# Nanobody mutations against a PucR helix-turn-helix protein

The target was the PucR C-terminal helix-turn-helix domain-containing protein of Selenomonas ruminantium, possibly a single domain of it: MSLGRFHHPENGITCYEDLGVLKLLSHIRIEELDDFVQETLGPLVAYDDANKTDYLRTLEIYFQENESLPKAAERMFIHANTLRNRLKKIQDVLGVDLNRADRRVRFYVACQALRIIQHP

The starting nanobody, numbered sequentially along its chain, was: QVQLQESGGGLVQPGGSLRLSCAASGSTSSINYMGWYRQVPGKERELVATIYSDTLKNFADSARGRFTISRGNAKNTVYLQMNNLKPEDTAVYYCWSLYRGRPLRSTWGQGTQVTVSS

Predicted starting complex, target first:
Amino acid sequence: MSLGRFHHPENGITCYEDLGVLKLLSHIRIEELDDFVQETLGPLVAYDDANKTDYLRTLEIYFQENESLPKAAERMFIHANTLRNRLKKIQDVLGVDLNRADRRVRFYVACQALRIIQHP
Amino acid sequence: QVQLQESGGGLVQPGGSLRLSCAASGSTSSINYMGWYRQVPGKERELVATIYSDTLKNFADSARGRFTISRGNAKNTVYLQMNNLKPEDTAVYYCWSLYRGRPLRSTWGQGTQVTVSS
Repeated sequence: MSLGRFHHPENGITCYEDLGVLKLLSHIRIEELDDFVQETLGPLVAYDDANKTDYLRTLEIYFQENESLPKAAERMFIHANTLRNRLKKIQDVLGVDLNRADRRVRFYVACQALRIIQHP
Repeated sequence: QVQLQESGGGLVQPGGSLRLSCAASGSTSSINYMGWYRQVPGKERELVATIYSDTLKNFADSARGRFTISRGNAKNTVYLQMNNLKPEDTAVYYCWSLYRGRPLRSTWGQGTQVTVSS
């Protein structure tokens, strides 16, 4: 979690887990959640479909593991360098710098919205 | 289902212009997000431009300033105007749309060839 060490107290990860985000999203109409997810993650869906990759799933796992490269790579059974390369490609496809917190939040929320849509 | 059909490709000299069109048919009431991707043989398909609804536009760096994207009024059509074309713009251009569903799905056209050469 080199860049994700923005707070890096022992409990820095807890600052990123806003338990209220899922609750707020659950009050939003599913059509609006779909629209947000399409706008935000659509390019990555297109890339995965065109190139037979699973980079959307990679991004989801990365956020689920609190942006810890070692933990996410371990969970996916891949080397950390492989994950780093995937995340770089994800950033290129989405046109985003995930090292900027103000940009990461949008994509984190989109991944949470996707979970709600898929597991209502 | 949604079907996408591209048109407007062709051969053009460097510095020239082309306008690509993509018409969607089928269950089109669920389409809010459309765009254009391109692919050179042996390389990955890459984003050129997208449009969400009628106004939110996104462009690859290579297209910004030279290409524009728009949707037809009340039509399920998207246009890509390509100006100041360069040889490196040579590719098969694919129309793309994101169809609302579970799971979220992409739909692709068959592609239209754009060739920029002197």

All structures and outcomes were computed predictions, with nothing measured at the bench.

## Mutant 1: tyrosine 33 to glutamine, tyrosine 52 to glutamine, leucine 56 to isoleucine, leucine 104 to valine

Predicted affinity was essentially unchanged, so the starting nanobody remained the parent. In CDR1, Gln33 traded the ring's packing against target Gln38 and Glu39 for a hydrogen bond to the Gln38 backbone. In CDR2, Gln52 lost a hydrogen bond to target Asp35, and Ile56 stayed peripheral. The shorter Val104 in CDR3 no longer reached target Val45. Gains and losses may have cancelled.

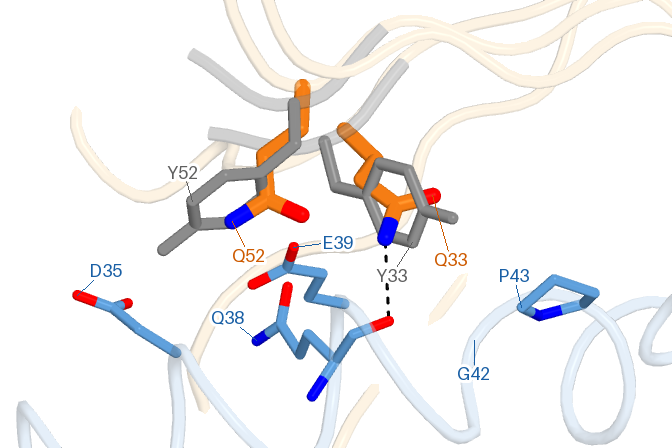
Tyrosines 33 and 52 to glutamine near target Asp35, Gln38 and Glu39, with old side chains gray, new ones orange and target residues blue. Each close-up shows one of several predicted models, with close polar atoms joined by dashes; a bond that most other predictions lack is treated as absent in the text.

## Mutant 2: tyrosine 52 to arginine, leucine 56 to arginine, tyrosine 99 to isoleucine, arginine 100 to histidine

This mutant was expected to bind about as well as the parent, which was kept. Arg52 formed salt bridges with target Asp35 and Glu39, while Arg56 only grazed Glu39. In CDR3, His100 replaced a salt bridge to target Asp35 with a hydrogen bond to Asp34, and Ile99 made no lasting contact. Positive charge had largely just moved along the acidic patch.

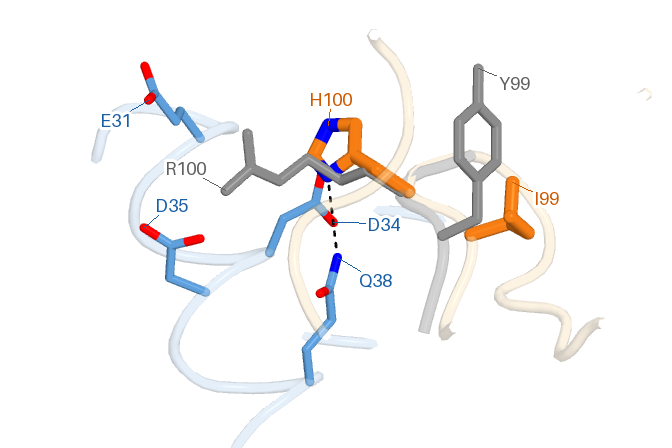
Arginine 100 to histidine and tyrosine 99 to isoleucine, with target Asp34, Asp35 and Gln38.

## Mutant 3: leucine 98 to serine

Predicted affinity held steady, and the parent stayed. Leu98 in CDR3 had rested against target Gln38 and Val45, whereas serine only brushed Gln38. The leucine's packing seemed dispensable here, perhaps offset by a new hydrogen bond from nanobody Asn32 to target Asp35.

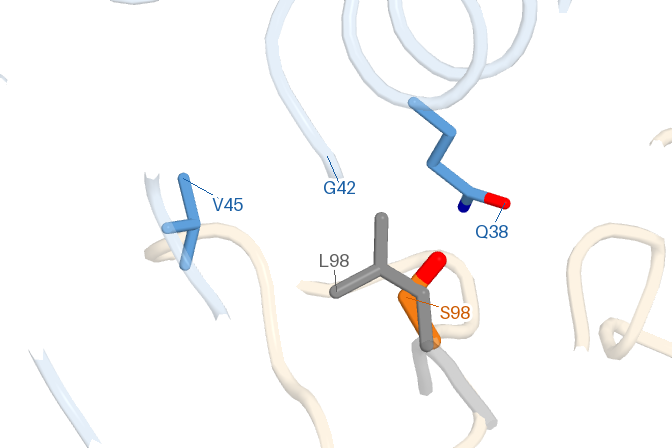
Leucine 98 to serine, with target Gln38, Gly42 and Val45.

## Mutant 4: serine 106 to valine

Predicted affinity increased, making this the new parent. Ser106 in CDR3 had hydrogen-bonded to target Asp49. Valine gave up those bonds but packed against both Val45 and Asp49, and the nanobody's framework Tyr37 gained a hydrogen bond to the backbone of target Pro43. Covering nonpolar surface was probably worth more than polar bonds for which water competes.

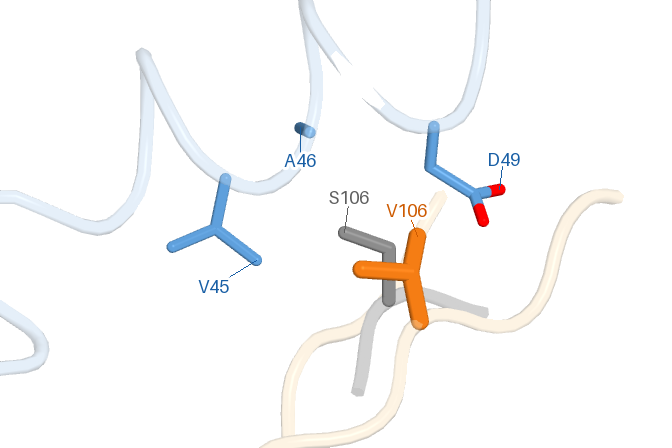
Serine 106 to valine, with target Val45, Ala46 and Asp49.

## Mutant 5: tyrosine 33 to alanine, leucine 98 to tyrosine, arginine 100 to alanine

A weaker binder was predicted, and the mutations were dropped. Ala33 made a backbone hydrogen bond to target Gln38 but lost the ring's packing on Gln38, Gly42 and Pro43. Ala100 could not keep the salt bridge to target Asp35. Tyr98 added contact with target Val45, apparently too little to compensate.

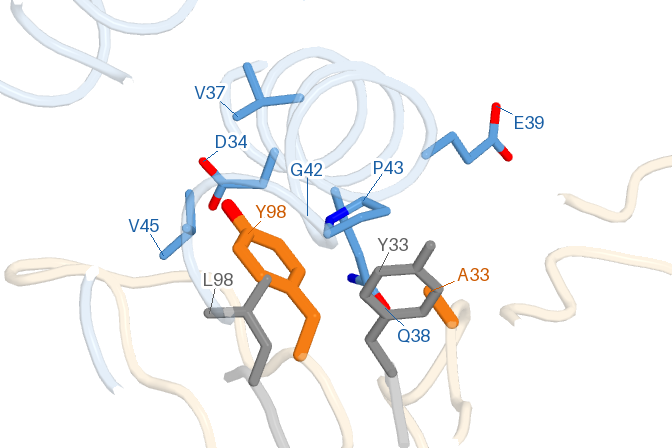
Leucine 98 to tyrosine and tyrosine 33 to alanine, with target Gln38, Gly42, Pro43 and Val45.

## Mutant 6: tyrosine 33 to leucine, tyrosine 52 to threonine, threonine 55 to glycine, leucine 56 to arginine

Predicted affinity increased sharply, and all four mutations entered the parent. Leu33 kept packing on target Gln38 and Gly42 and added a backbone hydrogen bond to Gln38. Thr52 lay against target Glu39, with which Arg56 formed a salt bridge that leucine could not make. Position 55 remained out of contact. Nanobody Asn32 gained hydrogen bonds to target Asp34 and Gln38.

Arg56 had formed no such bridge in mutant 2, so replacing the two bulky tyrosines may have let the loops settle differently. No single mutation could be credited.

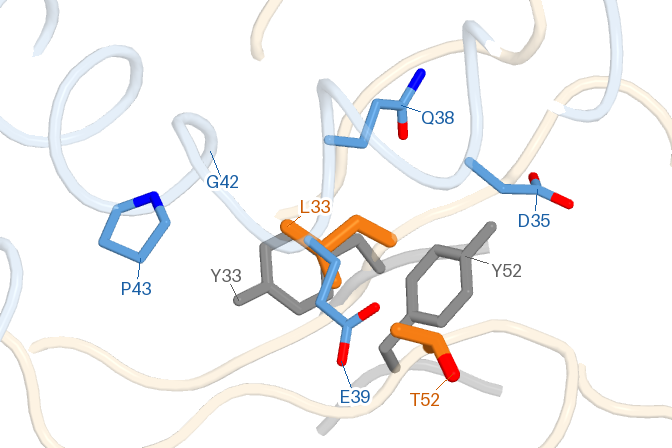
Tyrosine 33 to leucine and tyrosine 52 to threonine, with target Gln38, Glu39 and Gly42.

## Mutant 7: leucine 98 to isoleucine, glycine 101 to asparagine, arginine 102 to asparagine

These CDR3 mutations made little difference to predicted affinity and were not kept. Ile98 extended its packing from target Gln38 to Gly42 and Val45. Asn101 preserved glycine's backbone hydrogen bond to target Asp34, a bond that needs no particular side chain. Position 102 stayed marginal.

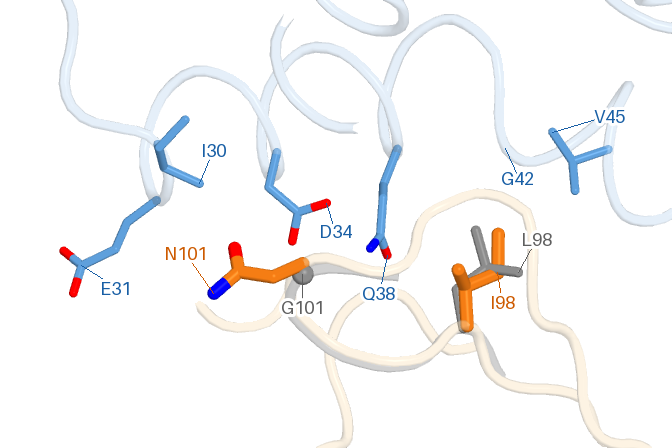
Glycine 101 to asparagine and leucine 98 to isoleucine, with target Asp34, Gln38, Gly42 and Val45.

## Mutant 8: threonine 52 to asparagine, proline 103 to alanine, leucine 104 to serine

The mutant was expected to be a much weaker binder, so the parent stood. Pro103 and Leu104 in CDR3 had together covered target Val37, Val45, Leu114 and Ile117, and their small replacements left this hydrophobic patch largely bare. Asn52 gained a hydrogen bond to target Glu39, but nanobody Asn32 lost its bonds to Asp34 and Asp35.

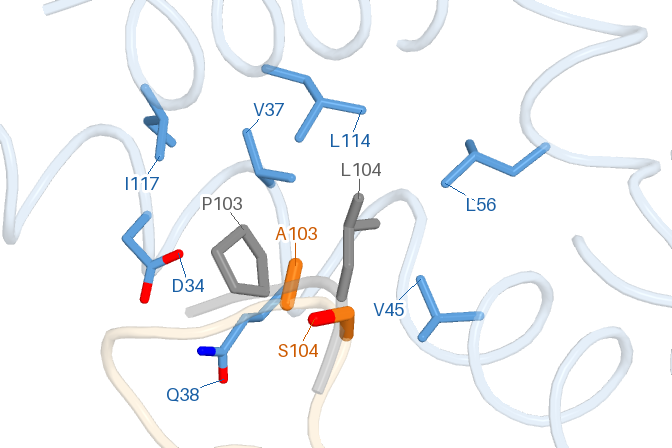
Proline 103 to alanine and leucine 104 to serine, with target Val37, Val45, Leu114 and Ile117.

## Mutant 9: tryptophan 96 to glycine, tyrosine 99 to aspartate, proline 103 to serine

A stronger binder was predicted, and it became the parent. Gly96, at the base of CDR3, lost tryptophan's packing on target Gly42 and Ala46, and Ser103 lost proline's hydrophobic contacts. Asp99 retained the backbone hydrogen bond to target Gln38. These changes did not explain the gain, though a repositioning may have helped, since Leu33 now reached target Pro43 and Thr52 reached Gln38. In hindsight, losing proline alone seemed an unlikely explanation for mutant 8.

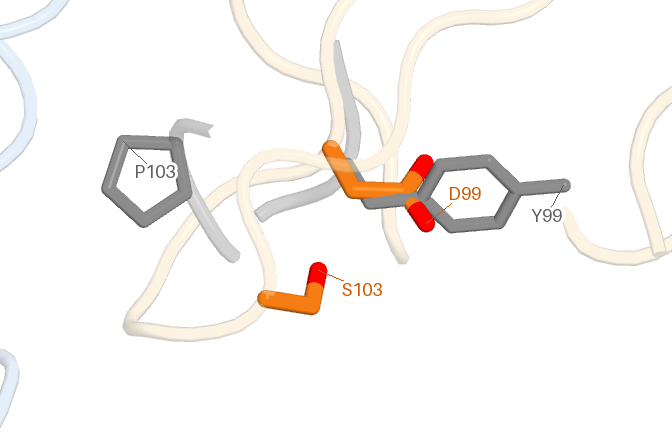
Proline 103 to serine and tyrosine 99 to aspartate, with the old binder laid onto the new pose and no target residue near enough to draw.

## Mutant 10: asparagine 32 to histidine, leucine 33 to arginine, arginine 56 to lysine, asparagine 58 to histidine

Predicted affinity decreased steeply, and the parent was retained. His32 kept the hydrogen bond to target Asp35 but not to Asp34. Arg33 lost leucine's packing on target Gln38, Gly42 and Pro43, a surface offering no charged partner. Lys56 still paired with target Glu39, but His58 in CDR2 lost asparagine's bond to that residue's backbone.

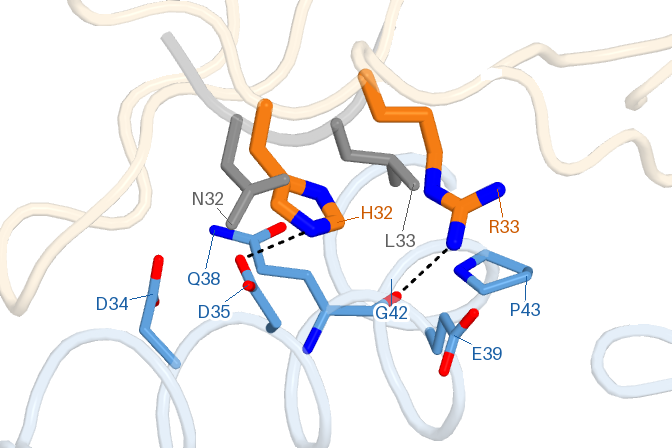
Asparagine 32 to histidine and leucine 33 to arginine, with target Asp34, Asp35, Gln38 and Pro43.

## Mutant 11: asparagine 58 to isoleucine, aspartate 99 to serine, arginine 100 to leucine, leucine 104 to phenylalanine

This combination was expected to be a far weaker binder and was set aside. Leu100 and Phe104 broadened the packing on the target's hydrophobic patch, both reaching Val37. However, Ile58 lost the hydrogen bond to the target's Glu39 backbone, Ser99 the backbone bond to Gln38, and Leu100 the salt bridge to Asp34. Extra nonpolar contact apparently could not replace these polar anchors.

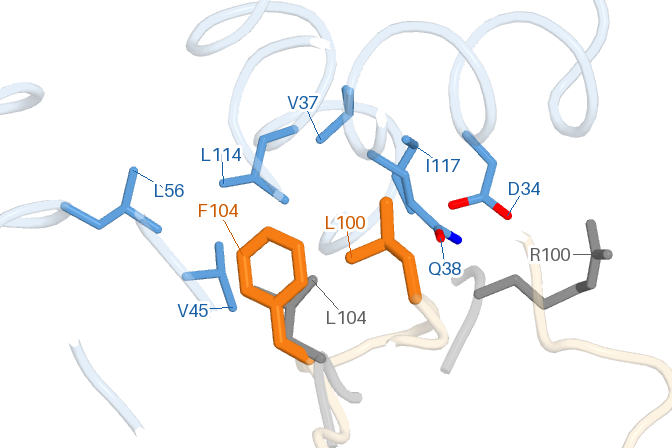
Leucine 104 to phenylalanine and arginine 100 to leucine, with target Asp34, Val37, Val45 and Leu114.

## Mutant 12: arginine 56 to lysine, leucine 98 to aspartate, aspartate 99 to asparagine, arginine 100 to lysine

A large decrease in predicted affinity left the parent in place. Asp98 withdrew from target Gly42 and Val45, a nonpolar surface poorly suited to a carboxylate, and Asn99 lost the backbone bond to Gln38. Lys56 kept the bridge to target Glu39 but approached the like-charged target Arg106. Lys100 paired with target Asp35 instead of Asp34.

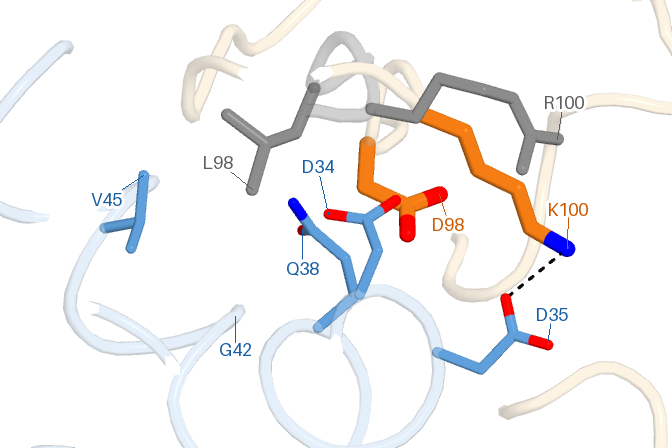
Leucine 98 to aspartate and arginine 100 to lysine, with target Asp34, Asp35, Gly42 and Val45.

## Mutant 13: asparagine 32 to lysine, lysine 57 to alanine, glycine 96 to tryptophan, glycine 101 to alanine

Predicted affinity fell markedly, and nothing was carried forward. Lys32 exchanged hydrogen bonds to target Asp34 and Asp35 for a salt bridge to Asp35. Trp96 touched target Ala46 again, Ala101 added packing on Val37 and Ile117, and position 57 stayed clear of the target. The added bulk may have displaced the other loops, as Leu33, Thr52 and Asn58 of the nanobody all lost contacts.

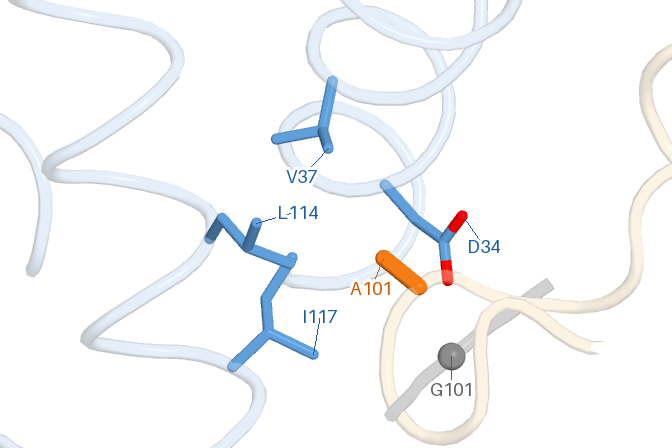
Glycine 101 to alanine, with target Asp34, Val37, Leu114 and Ile117.

## Mutant 14: aspartate 54 to glutamine, arginine 56 to glutamine, asparagine 58 to arginine, leucine 98 to phenylalanine

The prediction was for a much weaker binder, so the parent continued. Gln54 in CDR2 removed a like-charge pairing with target Asp35, Arg58 reached target Leu94, and Phe98 reached Ala46. Against that, neutral Gln56 lost the salt bridge to target Glu39, and nanobody Leu33 came away from Gly42 and Pro43. Those losses plausibly dominated.

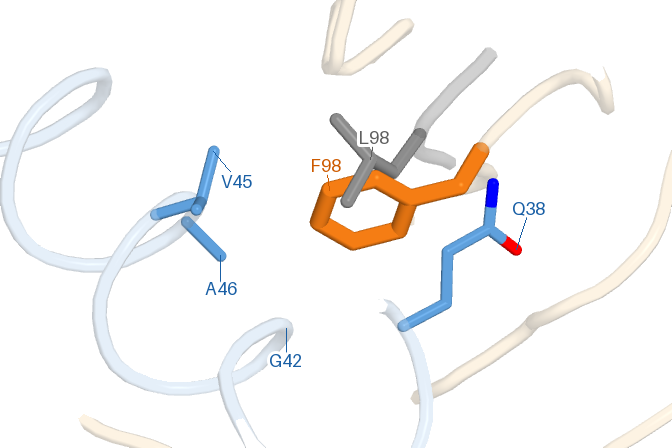
Leucine 98 to phenylalanine, with target Gln38, Gly42, Val45 and Ala46.

## Mutant 15: leucine 33 to tyrosine, arginine 56 to leucine, serine 103 to proline

Restoring these starting residues greatly decreased predicted affinity, and the parent was kept. Pro103 regained target Leu114 and Ile117, but Tyr33 lost the backbone bond and packing at Gln38, and Leu56 could not pair with the charge of Glu39. The result suggested that gripping these two target residues mattered more than the proline's packing.

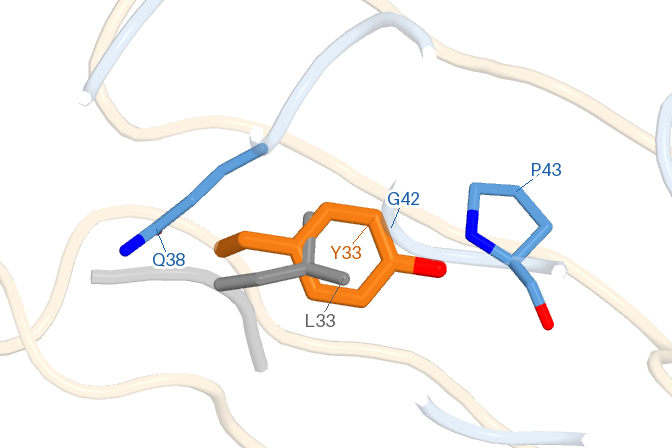
Leucine 33 to tyrosine, with target Gln38, Gly42 and Pro43.

## Mutant 16: leucine 104 to aspartate

This mutation alone was expected to give a far weaker binder, and it was discarded. Leu104 had packed against target Leu114, whereas aspartate made no stable contact, probably because burying a charge there is costly. Distant contacts also disappeared, including the bond from nanobody Asn58 to the target's Glu39 backbone.

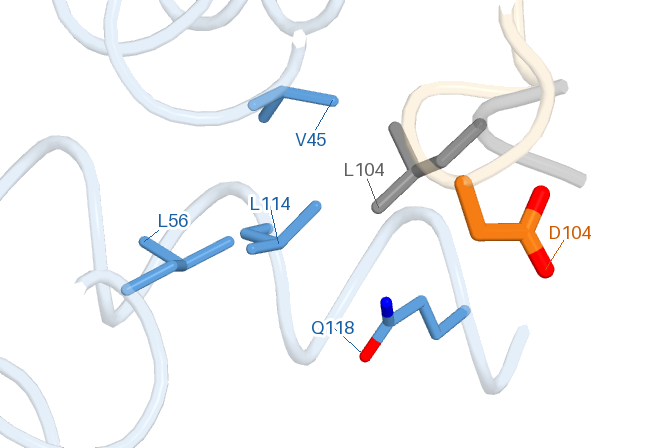
Leucine 104 to aspartate, with target Val45, Leu56 and Leu114.

## Mutant 17: asparagine 32 to glutamine, arginine 56 to proline, glycine 101 to tryptophan

Predicted affinity dropped substantially, leaving the parent unchanged. Trp101 added packing on target Ile30 and Ile117. The longer Gln32, however, lost the hydrogen bond to target Asp34, and Pro56 lost the salt bridge to Glu39. Proline may also have strained CDR2, where Asn58 lost its hydrogen bond.

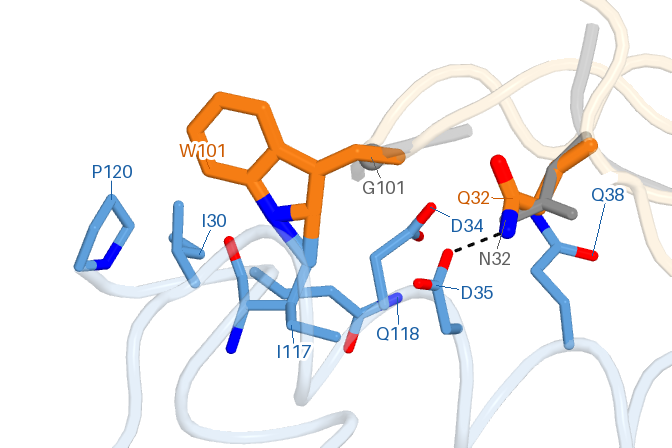
Glycine 101 to tryptophan and asparagine 32 to glutamine, with target Ile30, Asp34, Asp35 and Ile117.

## Mutant 18: valine 106 to lysine

A much weaker binder was predicted, and valine stayed. Valine had packed on target Ala46 and Asp49, while lysine touched only Asp49 and formed no salt bridge with it. Nanobody Leu104 also slipped off target Leu114. As in mutant 4, the site seemed to favor a compact nonpolar group despite the nearby acid.

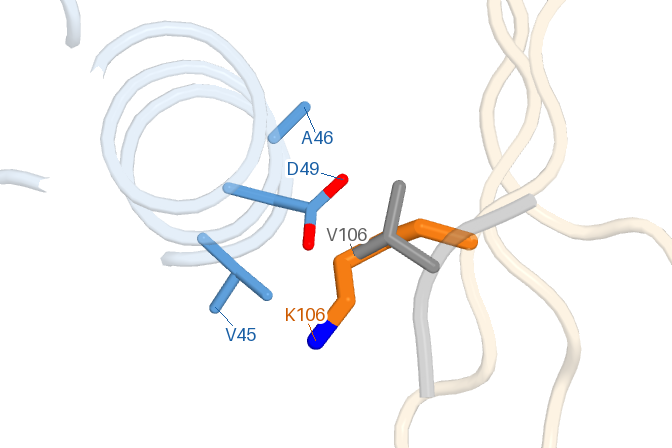
Valine 106 to lysine, with target Val45, Ala46 and Asp49.

## The final design

Mutant 9, which included the mutations of mutants 4 and 6, was the best overall. It had a confidently modelled interface and was expected to be a much stronger binder than the starting nanobody.

Its sequence was: QVQLQESGGGLVQPGGSLRLSCAASGSTSSINLMGWYRQVPGKERELVATITSDGRKNFADSARGRFTISRGNAKNTVYLQMNNLKPEDTAVYYCGSLDRGRSLRVTWGQGTQVTVSS

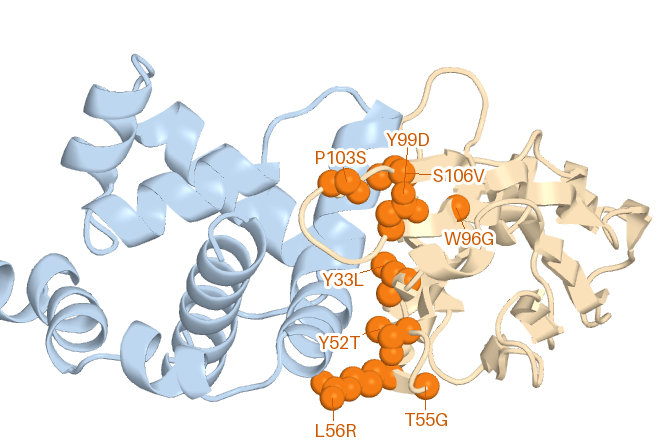
The whole final complex, with the target pale blue, the nanobody pale orange and side chains that differ from the start as orange spheres.

## What the predictions favored

The interface ran along the target's helical surface from Asp34 to Asn51. At its acidic end, the predictions favored nanobody Asn32 bonding to Asp34 and Asp35, Arg100 pairing with Asp34, Arg56 pairing with Glu39, and Asn58 bonding to the Glu39 backbone. A medium-sized aliphatic residue, Leu33, suited target Gln38, Gly42 and Pro43. These preferences came from combined mutations and remained inferences.

Single mutations gave firmer support for nonpolar side chains at nanobody positions 104 and 106, with leucine against target Leu114 and valine against Ala46 and Asp49. The nanobody's Tyr37, Glu44, Arg45 and Trp108, never varied, supplied framework contacts around target Ala46 to Asn51.

The predictions argued against charge at nanobody positions 104 and 106, and more tentatively at 33 and 98. They also disfavored adding bulk to CDR3 at the expense of the CDR1 and CDR2 contacts with target Gln38 and Glu39.